An isoleucine, a hydrophobic spot among polar and acidic neighbours, marked the binding site on the target, the class Ib ribonucleoside-diphosphate reductase assembly flavoprotein NrdI from Bacilli. Against it lay a 64-residue helical minibinder. Nothing here was measured: every structure and outcome was a prediction.

The target sequence: MKIAYFSVTGQTRRFIKKLALPADEVYEIDPTGTFKEFDEPFVLITPTYEDNITEPVRDFLDTGANATYLKGIVGTGNRNFAQLFIFTARDLARDYQVPIIYAFEFNGTPKDVTNFKKAVKKLESQND

The starting binder: NPFRSPREREYFEQYLPIMRELRQAIRSDEDGDAEKYARNFAWLYRVFRRRFGAAADRAIARLQ

Folding the sequences together gives this model.
């Protein structure tokens, strides 16, 4: 499963580095560049910020056929926001009609790495 | 949703911690990604100015 991610301050990127995946398995959304057009299934990892800051994520998903290849969303955030935890991911999951498959805080723990990999494997088995 | 409150002050204040963190990441360069953080800083500054105009410039001028 390919992974697309957005990282403003590097927290999400640090989580990606912990996954130790080949470079061709991951794609960082660059808010200043052009967006990759996926032609195979992927999951999105997104931090949680107000809509103007996360706008590049929506622009990416609206590029080419990316919305049709999106299979699940992972949200990162801060649990101190209680019911607002990972609201960016929740809003995207609603708007793009895909499940939230996992959530974690900041750059994630070793347990988050393990649980993220399990969530992706579960998602892959459901799409077969 | 307090992050989506119509209170412009709360939205304005969300930008400063993010911009400060980016500046620190550029200076430390611990990840080897300083150029990417510099591009993100410039991009987010444009977003901030688009929303808040000259008030964004004044806030960034005070940023440590």

Each candidate was built from, and compared with, the working design, meaning the best one so far.

The first candidate, F3I/Y15H, was predicted to hold the target more weakly than the starting binder. The binder's Phe3 had rested against target Phe87, whereas isoleucine found no lasting partner. On the binder's first helix, His15 kept tyrosine's contacts with target Glu50 and Ile53, so the visible loss lay mainly at position 3, though neither change was tested alone.

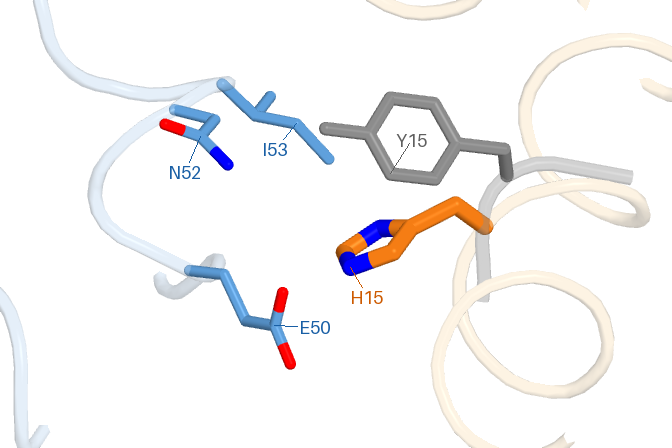
Y15H beside target Glu50, Asn52 and Ile53, with the old side chain in gray, the new one in orange and target residues in blue. Each close-up shows one of several predicted models, with close polar atoms joined by dashes; the text goes by what most predictions agree on, which may be fewer bonds.

With E21G/D31I, predicted binding weakened. Glycine removed the hydrogen bond from binder Glu21 to target Thr9, and isoleucine removed the salt bridge from the binder's loop residue Asp31 to target Arg14. The hydrophobic replacement only grazed the target's Arg13, Arg14 and Lys17, a basic patch probably better served by an acid.

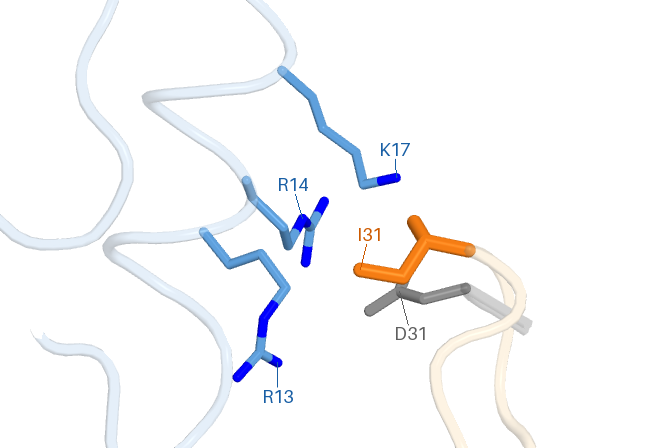
D31I with target Arg13, Arg14 and Lys17.

For K36S/N40Q, on the second helix, binding was expected to be weaker than the working design's. Serine escaped binder Lys36's proximity to the similarly charged target Arg13, but gave up its salt bridge to target Glu28. Binder Asn40 had hydrogen-bonded to the backbone of target Ser7 and Val8; the longer glutamine kept only the Ser7 bond.

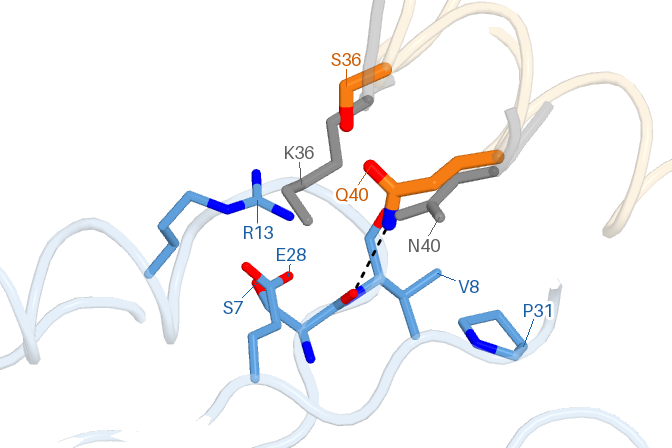
K36S/N40Q with target Ser7, Val8, Arg13, Glu28 and Pro31.

D31M/V47L rendered the binder less potent in the prediction. Uncharged methionine could not maintain the salt bridge to target Arg14. Binder Val47 had sat against target Asn52, which the larger leucine merely brushed, and nearby binder Arg50 lost its pairing with target Glu55.

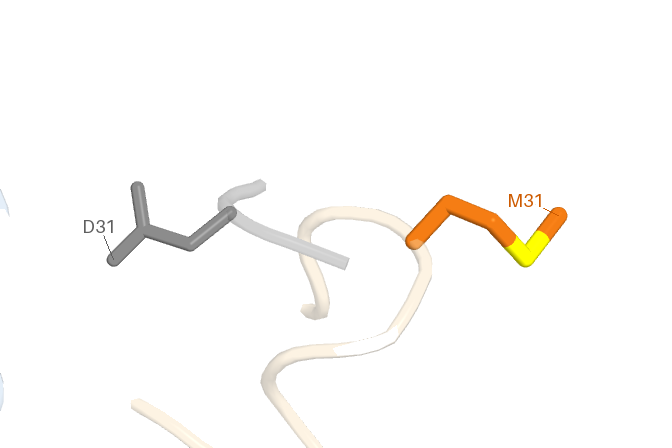
D31M, with the old binder laid onto the new pose and no target residue close enough to draw.

Had Y15M/R51A been adopted, the modelled grip on the target would have loosened. Binder Met15 still touched target Ile53 but had no hydroxyl to offer target Glu50. Alanine also removed binder Arg51's glancing contact with that glutamate, so both changes withdrew polar groups from an acidic spot.

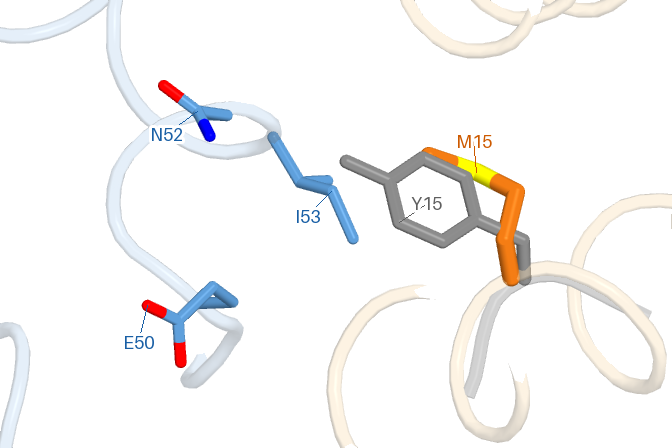
Y15M with target Glu50, Asn52 and Ile53.

With Y11D/N40Y, predicted binding improved greatly, and this candidate became the working design. Binder Tyr40 traded asparagine's backbone hydrogen bonds for packing against target Val8 and Pro31 and a hydrogen bond to target Glu28. A ring tipped with a hydroxyl plausibly suited this nonpolar patch with its acidic rim.

Binder Asp11 lay against target Glu50 despite their like charges, where tyrosine had made no stable contact. Binder Gln14 also settled against Glu50, and binder Arg39 bonded to target Thr32, although a hydrogen bond to target Thr9 and a salt bridge to target Lys17 were lost. Tyr40 offered the readier explanation, but the gain belonged to the pair.

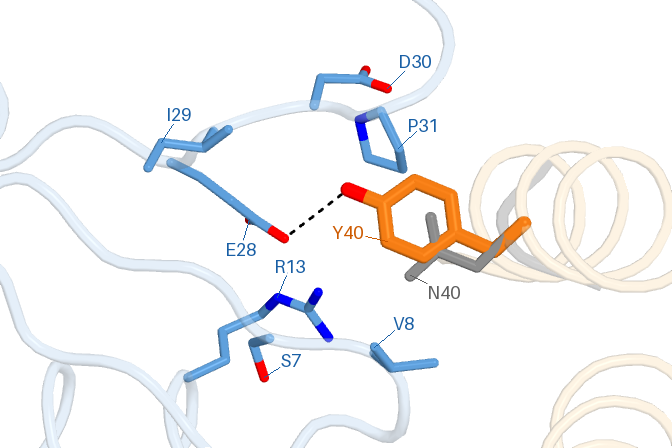
N40Y among target residues including Ser7, Val8, Glu28 and Pro31.

For Y15W/Y40V, expected binding fell below that of the new working design. Binder Val40 still covered target Val8 and Pro31 but could not hydrogen-bond to Glu28. Binder Trp15 kept a hydrogen bond to target Glu50 without lying against it, and binder Asp11 and Gln14 lost contacts there, perhaps displaced by the bulkier ring.

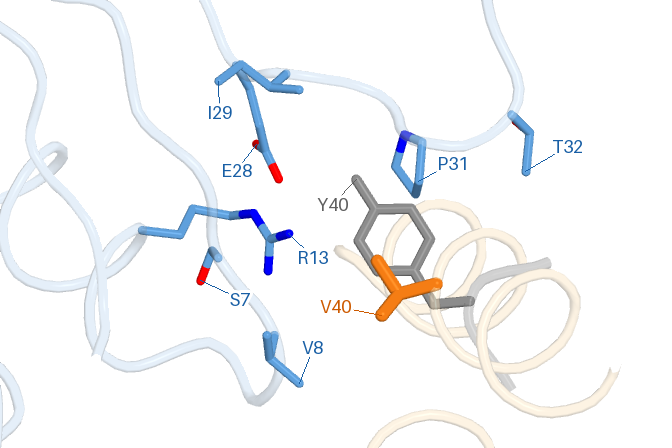
Y40V among target residues including Val8, Glu28 and Pro31.

Y15K/A25G made the binder far less potent, by computation. Although lysine might seem a natural partner for target Glu50, binder Lys15 bonded to target Asn52 instead, and the salt bridges of binder Arg50 and Arg51 disappeared. Binder position 25 had no steady contact before or after, but glycine may have destabilized the first helix.

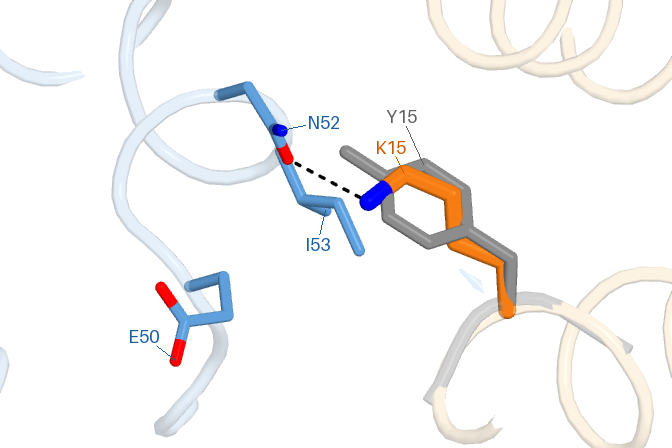
Y15K with target Glu50, Asn52 and Ile53.

Q14M/V47T was predicted to hold the target about as tightly as the working design did, and was not carried forward. Binder Met14 exchanged a hydrogen bond to the backbone of target Glu50 for packing against target Tyr49, possibly an even trade. Binder Thr47, shaped much like valine, stayed against target Asn52.

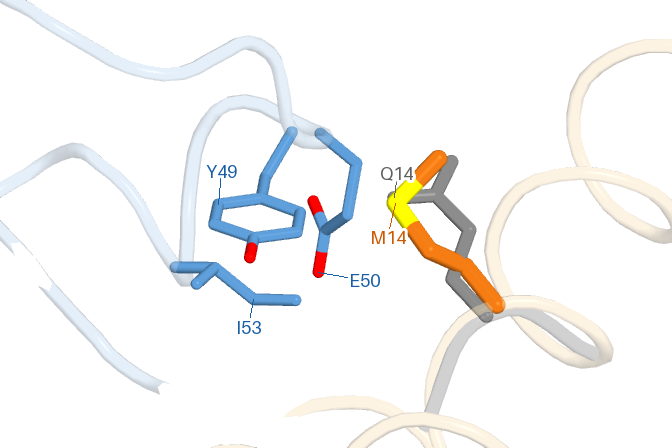
Q14M with target Tyr49, Glu50 and Ile53.

With Y15F/Y37F, modelled binding weakened. Both binder rings stayed in contact, Phe15 with target Glu50 and Ile53, and Phe37 with target Thr9 and Gly10. Removing the hydroxyls, however, erased the hydrogen bonds to target Glu50 and Arg13, suggesting that at least one of those bonds mattered.

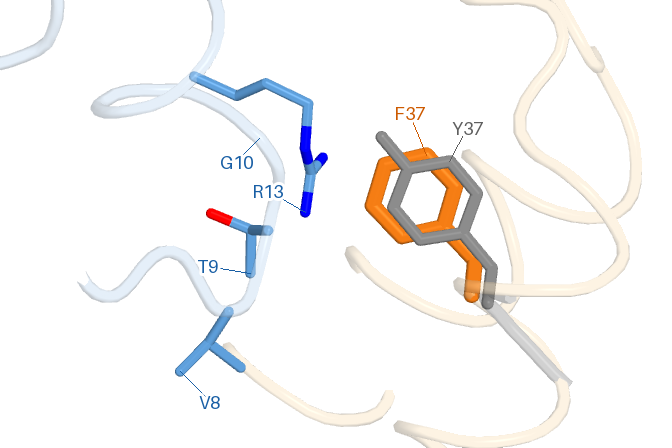
Y37F with target Val8, Thr9, Gly10 and Arg13.

For D11H/Y15M, binding was expected to be far weaker than the working design's. Binder Met15 again kept only target Ile53, while binder His11 scarcely reached target Glu50 and binder Gln14 let go of it. The first helix thus largely released that glutamate, and the salt bridge to target Glu55 went too.

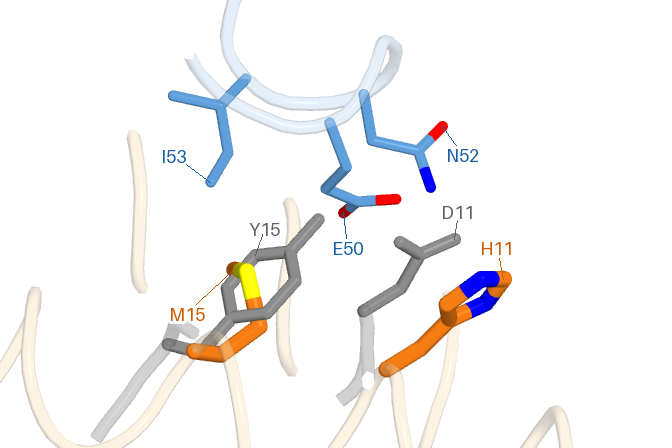
D11H/Y15M with target Glu50, Asn52 and Ile53.

K36R/Y45M raised the binder's predicted potency, and both changes entered the working design. Binder Arg36 retained the salt bridge to target Glu28 and added packing against both Glu28 and target Arg13. Flat guanidinium groups can lie together despite their like charges, which may have helped. Binder position 45 had no stable target contact in either form, though an indirect contribution could not be excluded.

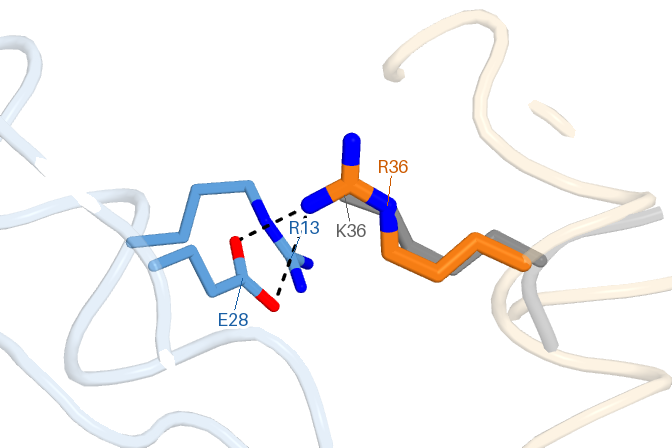
K36R with target Arg13 and Glu28.

Had Y15H/R50K been adopted, the target would have been held far more weakly, according to the prediction. Binder His15 still bonded to target Glu50 but no longer reached Ile53, and binder Asp11 and Gln14 lost contacts with that glutamate. Binder Lys50, though still positive, failed to keep arginine's salt bridge to target Glu55.

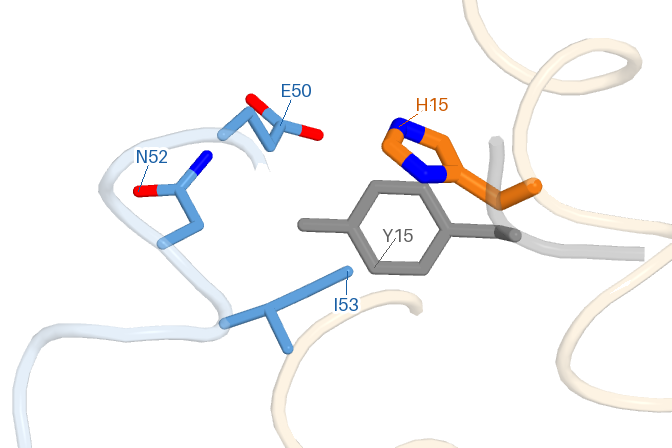
Y15H, from Y15H/R50K, with target Glu50, Asn52 and Ile53.

With Y15H/Q24D, computed binding weakened sharply. Neither residue at binder position 24 engaged the target. His15 again lost target Ile53, and the same supporting contacts at target Glu50 vanished. Binder Phe48 gained contact with Ile53, evidently without compensating.

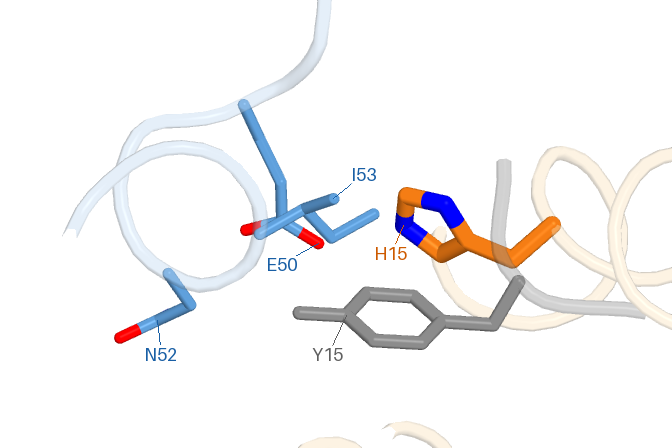
Y15H, from Y15H/Q24D, with target Glu50, Asn52 and Ile53.

For Y15H/A55R, expected binding was far below the working design's. Position 55, on the binder's third helix, found no lasting partner as either alanine or arginine. The losses around target Glu50 and Ile53 recurred.

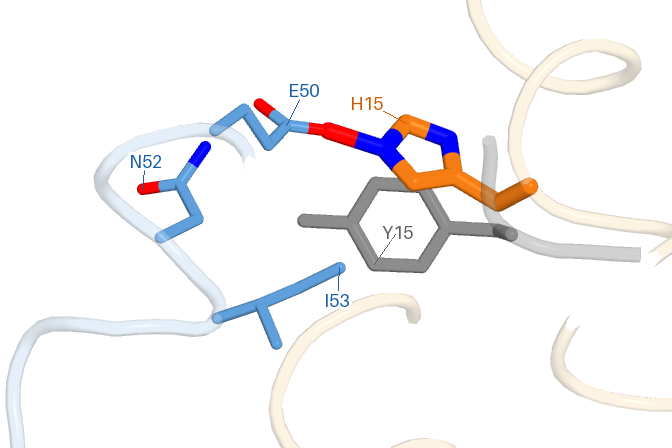
Y15H, from Y15H/A55R, with target Glu50, Asn52 and Ile53.

Y15H/M19A left the binder far less potent in the model. Binder position 19 made no steady target contact, and the same losses appeared once more. Their recurrence beside different accompanying changes implicated histidine, whose smaller ring seemed unable to span target Glu50 and Ile53 in this design, although it had done so in the first candidate.

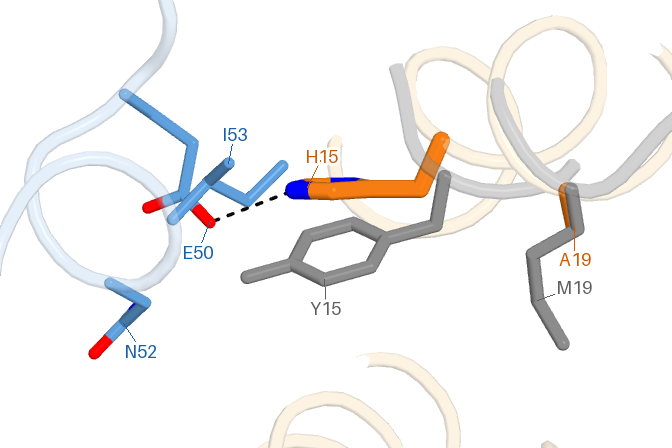
Y15H/M19A with target Glu50, Asn52 and Ile53.

Q14I/L22P was predicted to hold the target far more weakly. The candidate could not be placed reliably, so its contacts were unknown. Binder Gln14 had bonded to the backbone of target Glu50, and binder Leu22 had covered target Val8 and Thr9. Proline, which lacks the backbone hydrogen a helix relies on, may have disrupted the first helix.

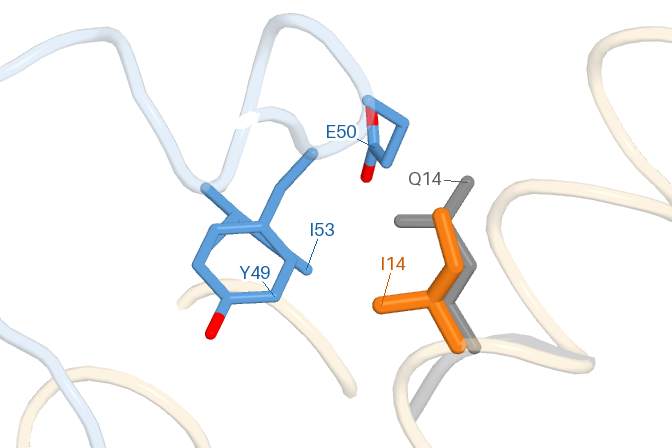
Q14I, laid onto the earlier design's pose, with target Tyr49, Glu50 and Ile53.

The best design overall carried Y11D/K36R/N40Y/Y45M. It was predicted to bind far better than the start, and its interface was modelled with confidence.

Its sequence: NPFRSPREREDFEQYLPIMRELRQAIRSDEDGDAERYARYFAWLMRVFRRRFGAAADRAIARLQ

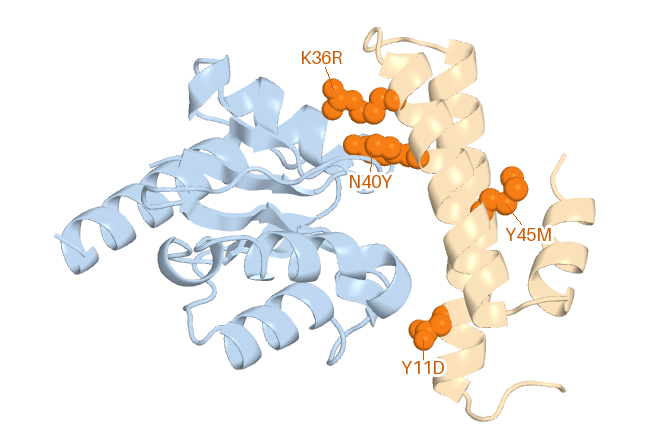
The whole final complex, with the target in pale blue, the binder in pale orange and side chains that differ from the start as orange spheres.

Because changes always came in pairs, preferences at single positions remained inferences. The predictions favored aromatic side chains that could both pack and hydrogen-bond: binder Tyr15 across target Glu50 and Ile53, Tyr40 over target Val8 and Pro31 while reaching Glu28, and Tyr37 by target Thr9 and Arg13. Binder Trp43, never varied, lay among the target's Phe6, Val8, Pro31, Ile53 and Pro56, with binder Ile18, Leu22 and Leu44 extending the hydrophobic contact.

Around this core, the predictions mostly favored complementary charges: binder Asp31 for target Arg14, and binder arginines at 36, 39, 50 and 51 for target Glu28, Asp30, Glu55 and Glu50, respectively. Binder Asp11 was accommodated despite its charge, and methionine at 14 and threonine at 47 were tolerated together. The predictions disfavored replacing binder Tyr15, stripping the interface tyrosines of their hydroxyls, giving up the salt bridges at binder positions 31, 36 and 50, and putting glycine or proline into the first helix.